# Substitutions in an antibody Fv against an ArsR family regulator

The target is an ArsR family transcriptional regulator from Bacteroidales.

Target sequence: MDVNYKIIDTRRIMDYISSCPEAVLVEDIIRHSGADKLRVYPALFELEQSGWLEVTEREELGAPMMVRQQR

Starting Fv: VH: QVQLVQSGAEVKKPGASVKVSCKGSGYTFTSHNMHWVRQAPGQRLEWIGEIYPAIGNTKYNQKFKGRVTLTVDISASTAYMELSSLRSEDTAVYYCARGNPELGSSFDIWGQGTLVTVSS VL: DVVMTQSPLSLPVTPGEPASISCRSSQSLYLFMGMILLNWYLQKPGQSPQLLIYGASNRASGVPDRFSGSGSGTDFTLKISRVEAEDVGVYYCMQSLRRPYTFGQGTKVEIK

The predicted pose of the binder on its target:
């Protein structure tokens, strides 16, 4: 069976966010989640579109800066 | 082969604490979250919480708020669950289980279970 | 909390016949394409639970193809096409979408 890196990295990102009591920096997700950094922003986009995640702060150019699991 | 081996059965009095260990082998300990699940006699499985071993972050079921502490010793590849202020209702088999992110954090490997009996 | 409800709770079967177990969640377990966070476990008598199905429909390693899972939202089914004596035990569904992770009540399958 082929390894599905999208599923693995999405799950790692979700697990990291869920383990944090407050909103988290995307920089910390890249550093600590174990997900490939090139898949972090695409995964955050899909998680936001699904309603699992909300972006609480954005960089000046609009990229997510801080996120948390949607209530 | 991947294996989780737990500490032995415990008998405790109400109000005491218990600490159960879970030693992992056959995999990189920090690559998977460790979960704890219990099963009281005749009851369904109940999730207690999880720990992310690489950084020590934890998440607990609110039902156990304030009574459970999850820790790890990375150098020993061992996770611990401590449950305090024990009550007779805490009598159960306690399991550790590895969450596998490739499998959507399903629990693909389980420890053998540790019976904790709380009686006067 | 996501409530998981199984039926039936007791399922006596004759060897060689099919069995079907239902699991319903109080919230959709569909996240997006390829991620449905519903799992099935079997706990044989005197043993720890073992993973049977992940992602609603994927068999775990070593699980015979007589086991199959289906469902994509809130209604899920585990089927055993031909029950064997080694299949007795309690079957649990679990969701891993939202903490706390929650299990169904269990379905006890036994040979009659």
């Amino acid at each position: 069976m082929d390894v599905n890196y999208k599923i693995i990295d999405t799950r790692r990102i979700m697990d990291y966010i869920s383990s944090c009591p407050e909103a988290v920096l995307v920089e910390d997700i890249i550093r600590h989640s174990g997900a490939d950094k090139l898949r972090v922003y695409p995964a955050l986009f899909e998680l936001e579109q699904s309603g699992w995640l909300e972006v609480t702060e954005r960089e000046e150019l609009g990229a997510p800066m801080m996120v948390r699991q949607q209530r | 082969q991947v294996q989780l081996v737990q500490s032995g059965a415990e008998v405790k009095k109400p109000g005491a604490s218990v600490k159960v260990s879970c030693k992992g082998s056959g995999y990189t300990f920090t690559s998977h979250n460790m979960h704890w699940v219990r099963q009281a006699p005749g009851q369904r499985l109940e999730w207690i919480g999880e720990i992310y071993p690489a950084i020590g972050n934890t998440k607990y079921n609110q039902k156990f708020k304030g009574r459970v502490t999850l820790t790890v010793d990375i150098s020993a590849s061992t996770a611990y669950m401590e449950l305090s202020s024990l009550r007779s209702e805490d009598t159960a088999v306690y399991y550790c289980a590895r969450g596998n992110p490739e499998l959507g954090s399903s629990f693909d490997i389980w420890g053998q279970g540790t019976l904790v009996t709380v009686s006067s | 909390d996501v409530v998981m409800t199984q039926s039936p709770l007791s399922l006596p079967v004759t060897p060689g016949e099919p069995a079907s177990i239902s699991c319903r969640s109080s919230q959709s377990l569909y996240l997006f394409m390829g991620m449905i966070l519903l799992n099935w476990y079997l706990q044989k008598p005197g043993q720890s639970p073992q993973l049977l199905i992940y992602g609603a429909s994927n068999r775990a390693s070593g699980v015979p193809d007589r086991f199959s899972g289906s469902g994509s939202g809130t209604d899920f089914t585990l089927k055993i096409s031909r029950v064997e004596a080694e299949d007795v035990g309690v079957y649990y569904c679990m969701q891993s979408l939202r903490r706390p992770y929650t299990f169904g009540q269990g379905t006890k399958v036994e040979i009659k």

All structures and binding outcomes here are computed predictions, not measurements.

## Round 1: LC leucine 31 to phenylalanine

Changing leucine 31 to phenylalanine in CDR-L1 of the light chain (LC; each chain is numbered sequentially) is predicted to be strongly deleterious. Leu31 rests against target Met14, Leu47 and Trp52, whereas the variant cannot be placed reliably. This hydrophobic patch may lack room for a ring. The starting design remains the incumbent.

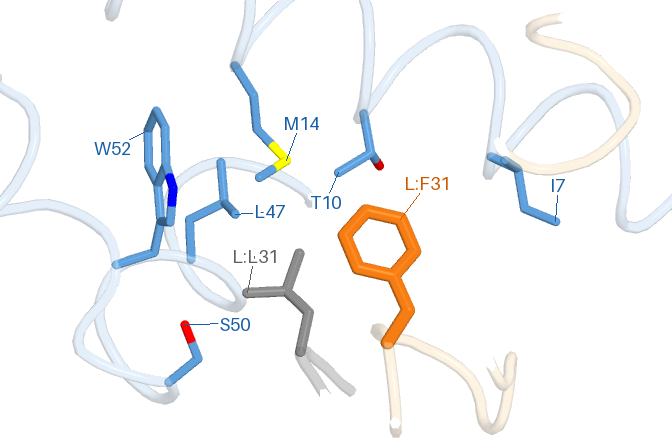
LC leucine 31 (gray) to phenylalanine (orange), with target residues including Met14, Leu47 and Trp52 in blue. These views use one predicted model apiece and draw its polar contacts as dashes; the discussion ignores those that don't recur across predictions.

## Round 2: HC serine 105 to tyrosine

Predicted affinity falls sharply with serine 105 to tyrosine in CDR-H3 of the heavy chain (HC). Serine hydrogen-bonds to Arg11 and Asp15 on a target helix. Tyrosine yields no dependable complex, perhaps because it is too bulky there.

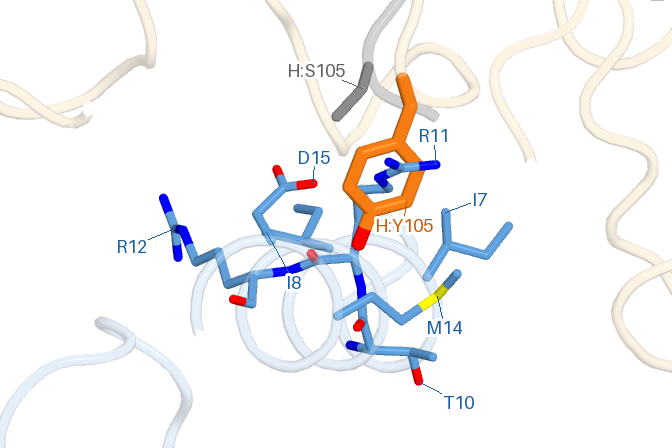
HC serine 105 to tyrosine, overlaid on the incumbent's pose beside target Arg11 and Asp15.

## Round 3: HC asparagine 57 to valine

In CDR-H2, asparagine 57 to valine makes a much poorer predicted binder. Valine cannot reproduce the amide's hydrogen bond to target Ser19 and only grazes that residue. HC Tyr52 and Ile55 also leave target Tyr16, suggesting that Asn57 positions the loop.

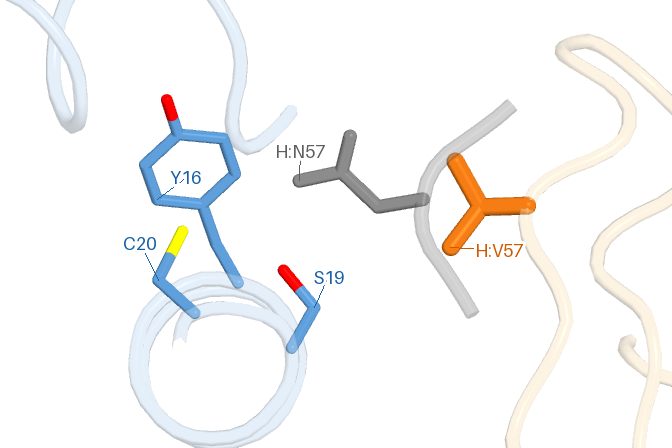
HC asparagine 57 to valine, with target Tyr16, Ser19 and Cys20.

## Round 4: LC methionine 33 to glutamate

Methionine 33 to glutamate in CDR-L1 is predicted to be beneficial, and the variant becomes the incumbent. Neither residue keeps a lasting contact with the target, so contacts do not explain the gain.

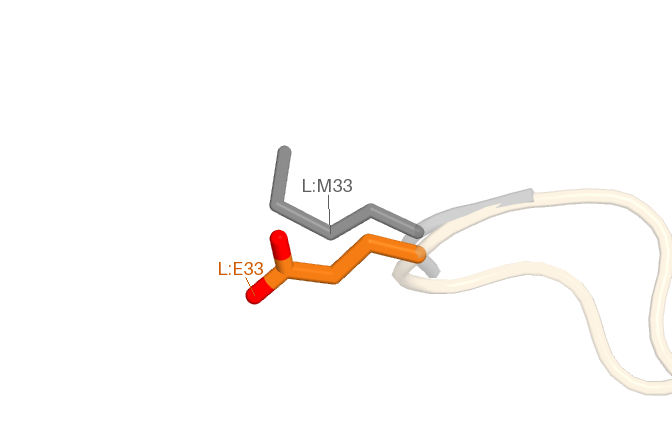
LC methionine 33 to glutamate, with no target residue near enough to draw.

## Round 5: HC proline 101 to alanine

The modelled interaction gets weaker with proline 101 to alanine in CDR-H3. Proline lies against target Arg11 and Arg12, alanine against Arg11 alone. A new salt bridge from HC Glu102 to target Arg12 does not compensate, possibly because the loop needs proline's rigidity.

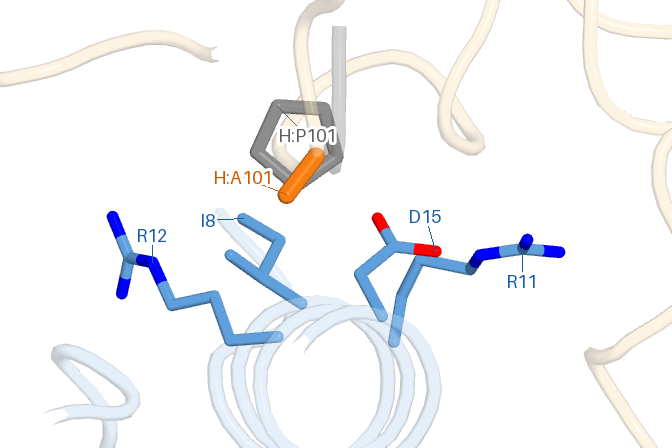
HC proline 101 to alanine, near target Arg11 and Arg12.

## Round 6: LC leucine 31 to glutamate

With leucine 31 to glutamate, the Fv is predicted to bind far more weakly. No reliable pose emerges. Burying a charge against target Met14, Leu47 and Trp52, where leucine sits, is probably costly.

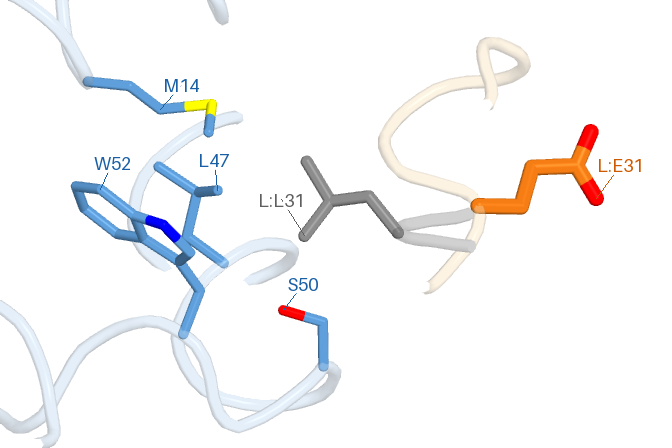
LC leucine 31 to glutamate, overlaid on the incumbent's pose beside target Met14, Leu47 and Trp52.

## Round 7: HC glycine 104 to tyrosine

Glycine 104 to tyrosine in CDR-H3 is predicted to be neutral and is not kept. The ring reaches target Ile7, but target Arg11 loses its hydrogen bonds to the Gly104 backbone and HC Ser105, along with its packing against HC Pro101. Gains and losses appear to cancel.

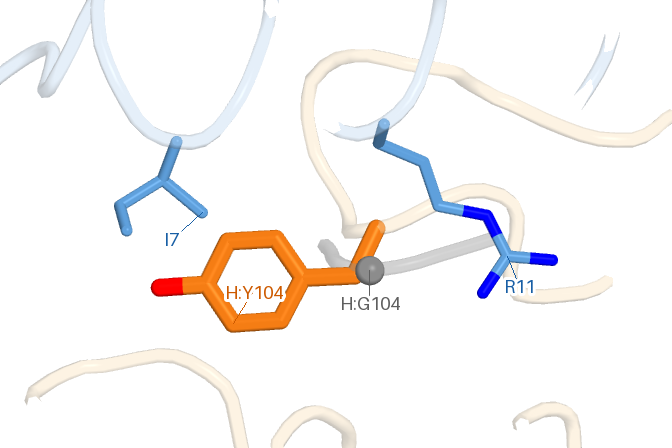
HC glycine 104 to tyrosine, with target Ile7 and Arg11.

## Round 8: LC glycine 34 to methionine

Changing glycine 34 to methionine in CDR-L1 greatly lowers predicted affinity. Glycine just brushes target Ile7, and with methionine the binding geometry becomes uncertain. The loop may depend on glycine's small size or backbone freedom.

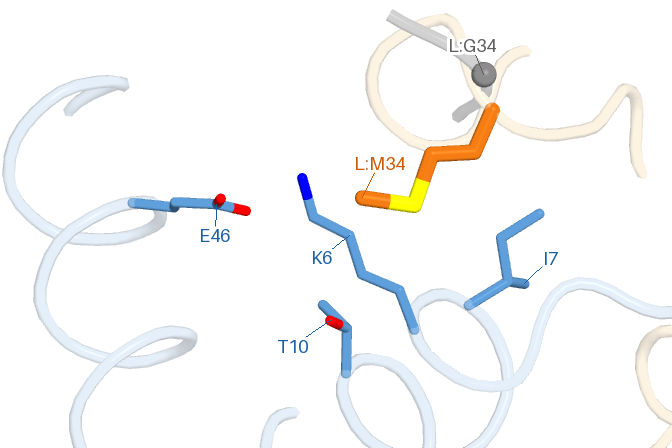
LC glycine 34 to methionine, near target Lys6, Ile7 and Thr10.

## Round 9: HC proline 101 to serine

Proline 101 to serine gives a poorer predicted binder. Serine keeps the packing against target Arg11 and Arg12 and adds a hydrogen bond to Asp15, although HC Asn57 loses its bond to target Ser19. Taken with alanine, this suggests that proline's hold on loop shape matters more than its direct contacts.

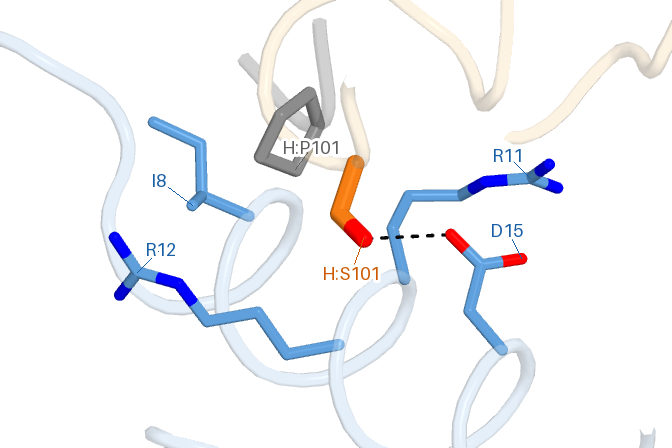
HC proline 101 to serine, with target Arg11, Arg12 and Asp15.

## Round 10: LC leucine 97 to valine and tyrosine 101 to phenylalanine

Together, leucine 97 to valine and tyrosine 101 to phenylalanine in CDR-L3 raise predicted affinity, and both join LC Glu33 in the incumbent. Val97 preserves a backbone hydrogen bond to target Trp52. Phe101, lacking the hydroxyl, gives up a hydrogen bond to target Arg11, while LC Leu37 gains contact with target Met14. Better hydrophobic packing may be responsible, but neither substitution can be credited alone.

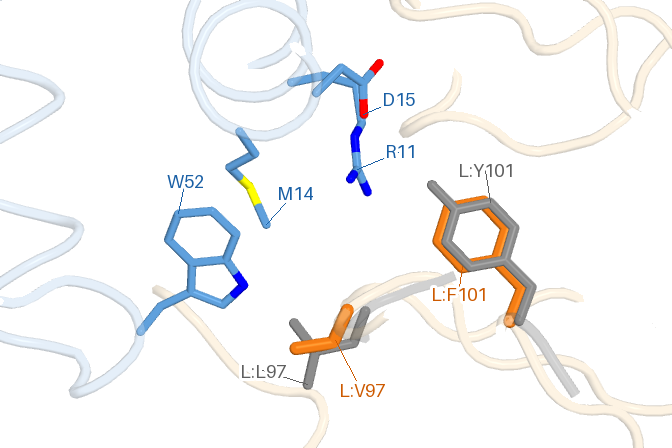
LC leucine 97 to valine and tyrosine 101 to phenylalanine, with target Arg11, Met14 and Trp52.

## Round 11: HC proline 101 to alanine and serine 105 to tyrosine

Pairing proline 101 to alanine with serine 105 to tyrosine makes the modelled interaction much weaker. Ala101 still touches target Arg11, and Tyr105 engages target Arg11, Met14 and Asp15. However, the Fv shifts, separating HC Ile55 from target Tyr16 and HC Asn57 from target Ser19. Accommodating the ring may come at CDR-H2's expense.

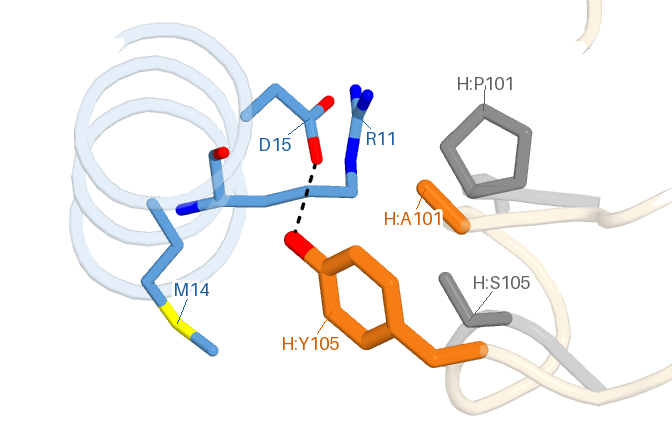
HC serine 105 to tyrosine and proline 101 to alanine by target Arg11, Met14 and Asp15, with the incumbent overlaid on the new pose.

## Round 12: LC phenylalanine 32 to proline

Phenylalanine 32 to proline in CDR-L1 is predicted to be highly deleterious. The aromatic ring spans target Lys6, Thr10 and Glu46, whereas proline meets Glu46 and Ser50. LC Glu33 also comes close to target Glu46, so charge repulsion may compound the lost packing.

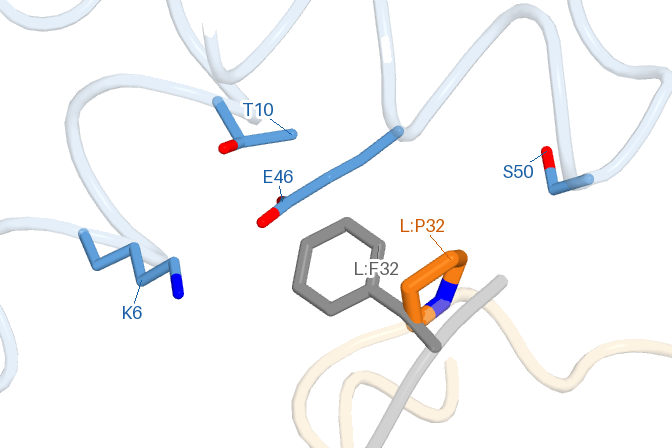
LC phenylalanine 32 to proline, among target Lys6, Thr10, Glu46 and Ser50.

## Round 13: LC glycine 34 to isoleucine

Predicted affinity falls with glycine 34 to isoleucine. The new side chain packs against target Lys6 and Ile7, but LC Met35 loses Ile7 and HC Ser105 loses its hydrogen bond to target Asp15. As with methionine, added bulk seems to disturb the fit.

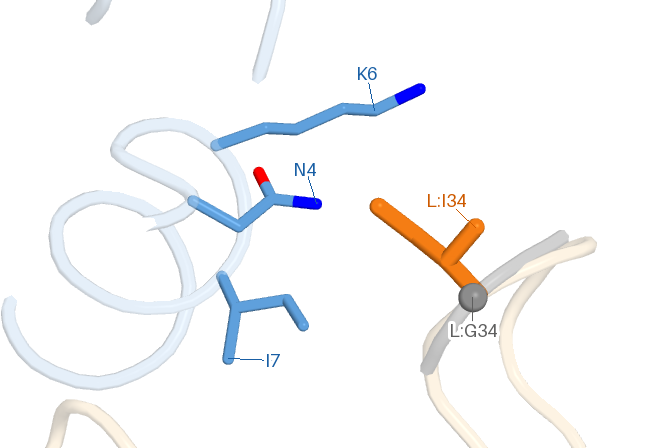
LC glycine 34 to isoleucine, near target Asn4, Lys6 and Ile7.

## Round 14: LC leucine 31 to phenylalanine and arginine 98 to threonine

Leucine 31 to phenylalanine plus arginine 98 to threonine produces a far poorer predicted binder. In the incumbent, Leu31 sits against target Met14, Ser50 and Trp52, and Arg98 in CDR-L3 hydrogen-bonds to the target Gln70 backbone. The variant has no trustworthy placement. Phe31 alone behaves this way too, so threonine's effect is unknown.

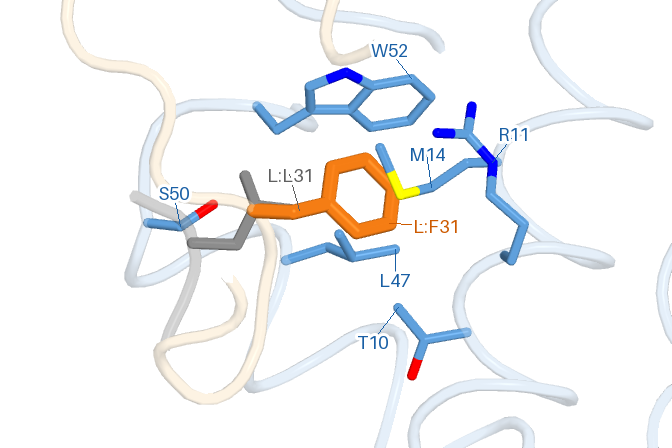
LC leucine 31 to phenylalanine, overlaid on the incumbent's pose beside target Met14, Ser50 and Trp52.

## Round 15: HC glycine 104 to leucine

With glycine 104 to leucine, the Fv is predicted to bind more tightly and becomes the incumbent. Leucine trades glycine's backbone hydrogen bond to target Arg11 for packing against both Ile7 and Arg11. That arginine loses a hydrogen bond to HC Ser105 but gains one to LC Ser96. Tyrosine covers only Ile7, so the branched aliphatic shape probably fits better.

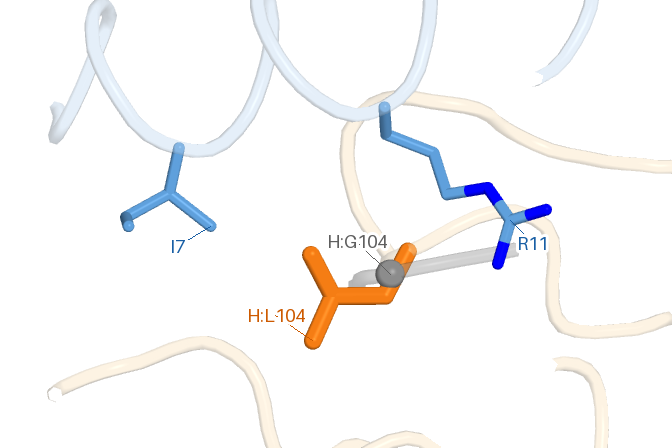
HC glycine 104 to leucine, with target Ile7 and Arg11.

## Round 16: HC lysine 59 to serine and LC leucine 37 to tyrosine

Combining lysine 59 to serine in CDR-H2 with leucine 37 to tyrosine in CDR-L1 greatly weakens the modelled interaction. Position 59 only skims the target either way. Tyr37 keeps target Met14 and adds Arg11, but hydrogen bonds from LC Ser96 to target Arg11 and HC Ser105 to target Asp15 disappear, and acidic HC Glu50 nears Asp15. This polar rearrangement may be the cost, though neither substitution is tested alone.

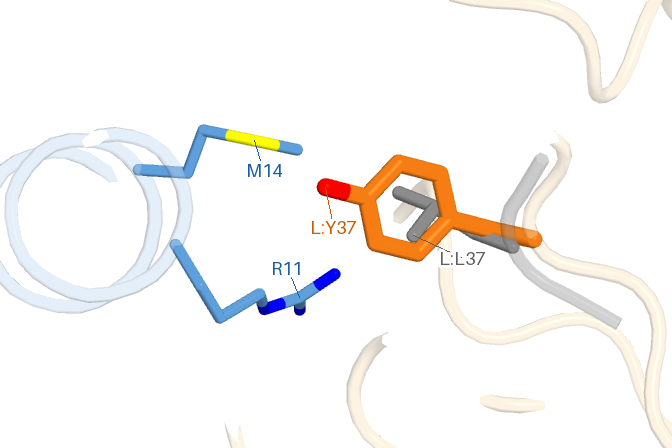
LC leucine 37 to tyrosine, beside target Arg11 and Met14.

## Round 17: HC tyrosine 52 to asparagine and serine 105 to tyrosine

Tyrosine 52 to asparagine in CDR-H2, together with serine 105 to tyrosine, is predicted to be severely deleterious. Asn52 loses the ring's contacts with target Asp15 and Ser19. Tyr105 lies against target Arg11, Arg12 and Asp15 without serine's hydrogen bond, and HC Leu104 leaves target Ile7. Since Tyr105 is damaging alone, the share due to Asn52 is unclear.

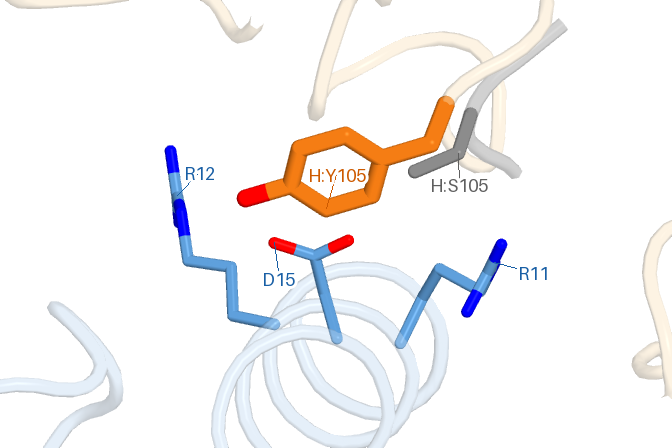
HC serine 105 to tyrosine, with target Arg11, Arg12 and Asp15.

## The final design

The best design is the incumbent from round 15, a far better predicted binder than the start, with a confidently modelled interface. It carries LC Glu33, Val97 and Phe101, and HC Leu104.

Final Fv: VH: QVQLVQSGAEVKKPGASVKVSCKGSGYTFTSHNMHWVRQAPGQRLEWIGEIYPAIGNTKYNQKFKGRVTLTVDISASTAYMELSSLRSEDTAVYYCARGNPELLSSFDIWGQGTLVTVSS VL: DVVMTQSPLSLPVTPGEPASISCRSSQSLYLFEGMILLNWYLQKPGQSPQLLIYGASNRASGVPDRFSGSGSGTDFTLKISRVEAEDVGVYYCMQSVRRPFTFGQGTKVEIK

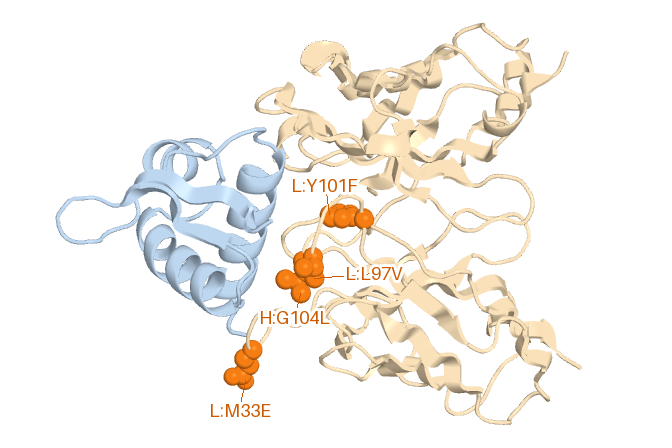
The final complex, with the target pale blue, the binder pale orange and substituted side chains as orange spheres.

## What this target wants

The predictions favor a close fit along the target helix from Ile7 to Ser19, extending to Trp52. On the HC, they favor an aliphatic Leu104 over target Ile7 and Arg11, a small polar Ser105 at target Asp15, a rigid Pro101, and a hydrogen-bonding Asn57 at target Ser19. On the LC, they favor an aliphatic Leu31 against target Met14 and Trp52, an aromatic Phe32 across target Thr10 and Glu46, and glycine at 34.

LC Glu33 helps predicted affinity for unclear reasons, and LC Val97 and Phe101 are supported only as a pair. HC Tyr52 and the salt-bridging LC Arg99 also engage target Asp15, but their contributions are not isolated.

The models disfavor phenylalanine or glutamate at LC 31, proline at LC 32, bulk at LC 34 and tyrosine at HC 105. New local contacts often come with losses elsewhere, so each substitution is best judged across the whole interface.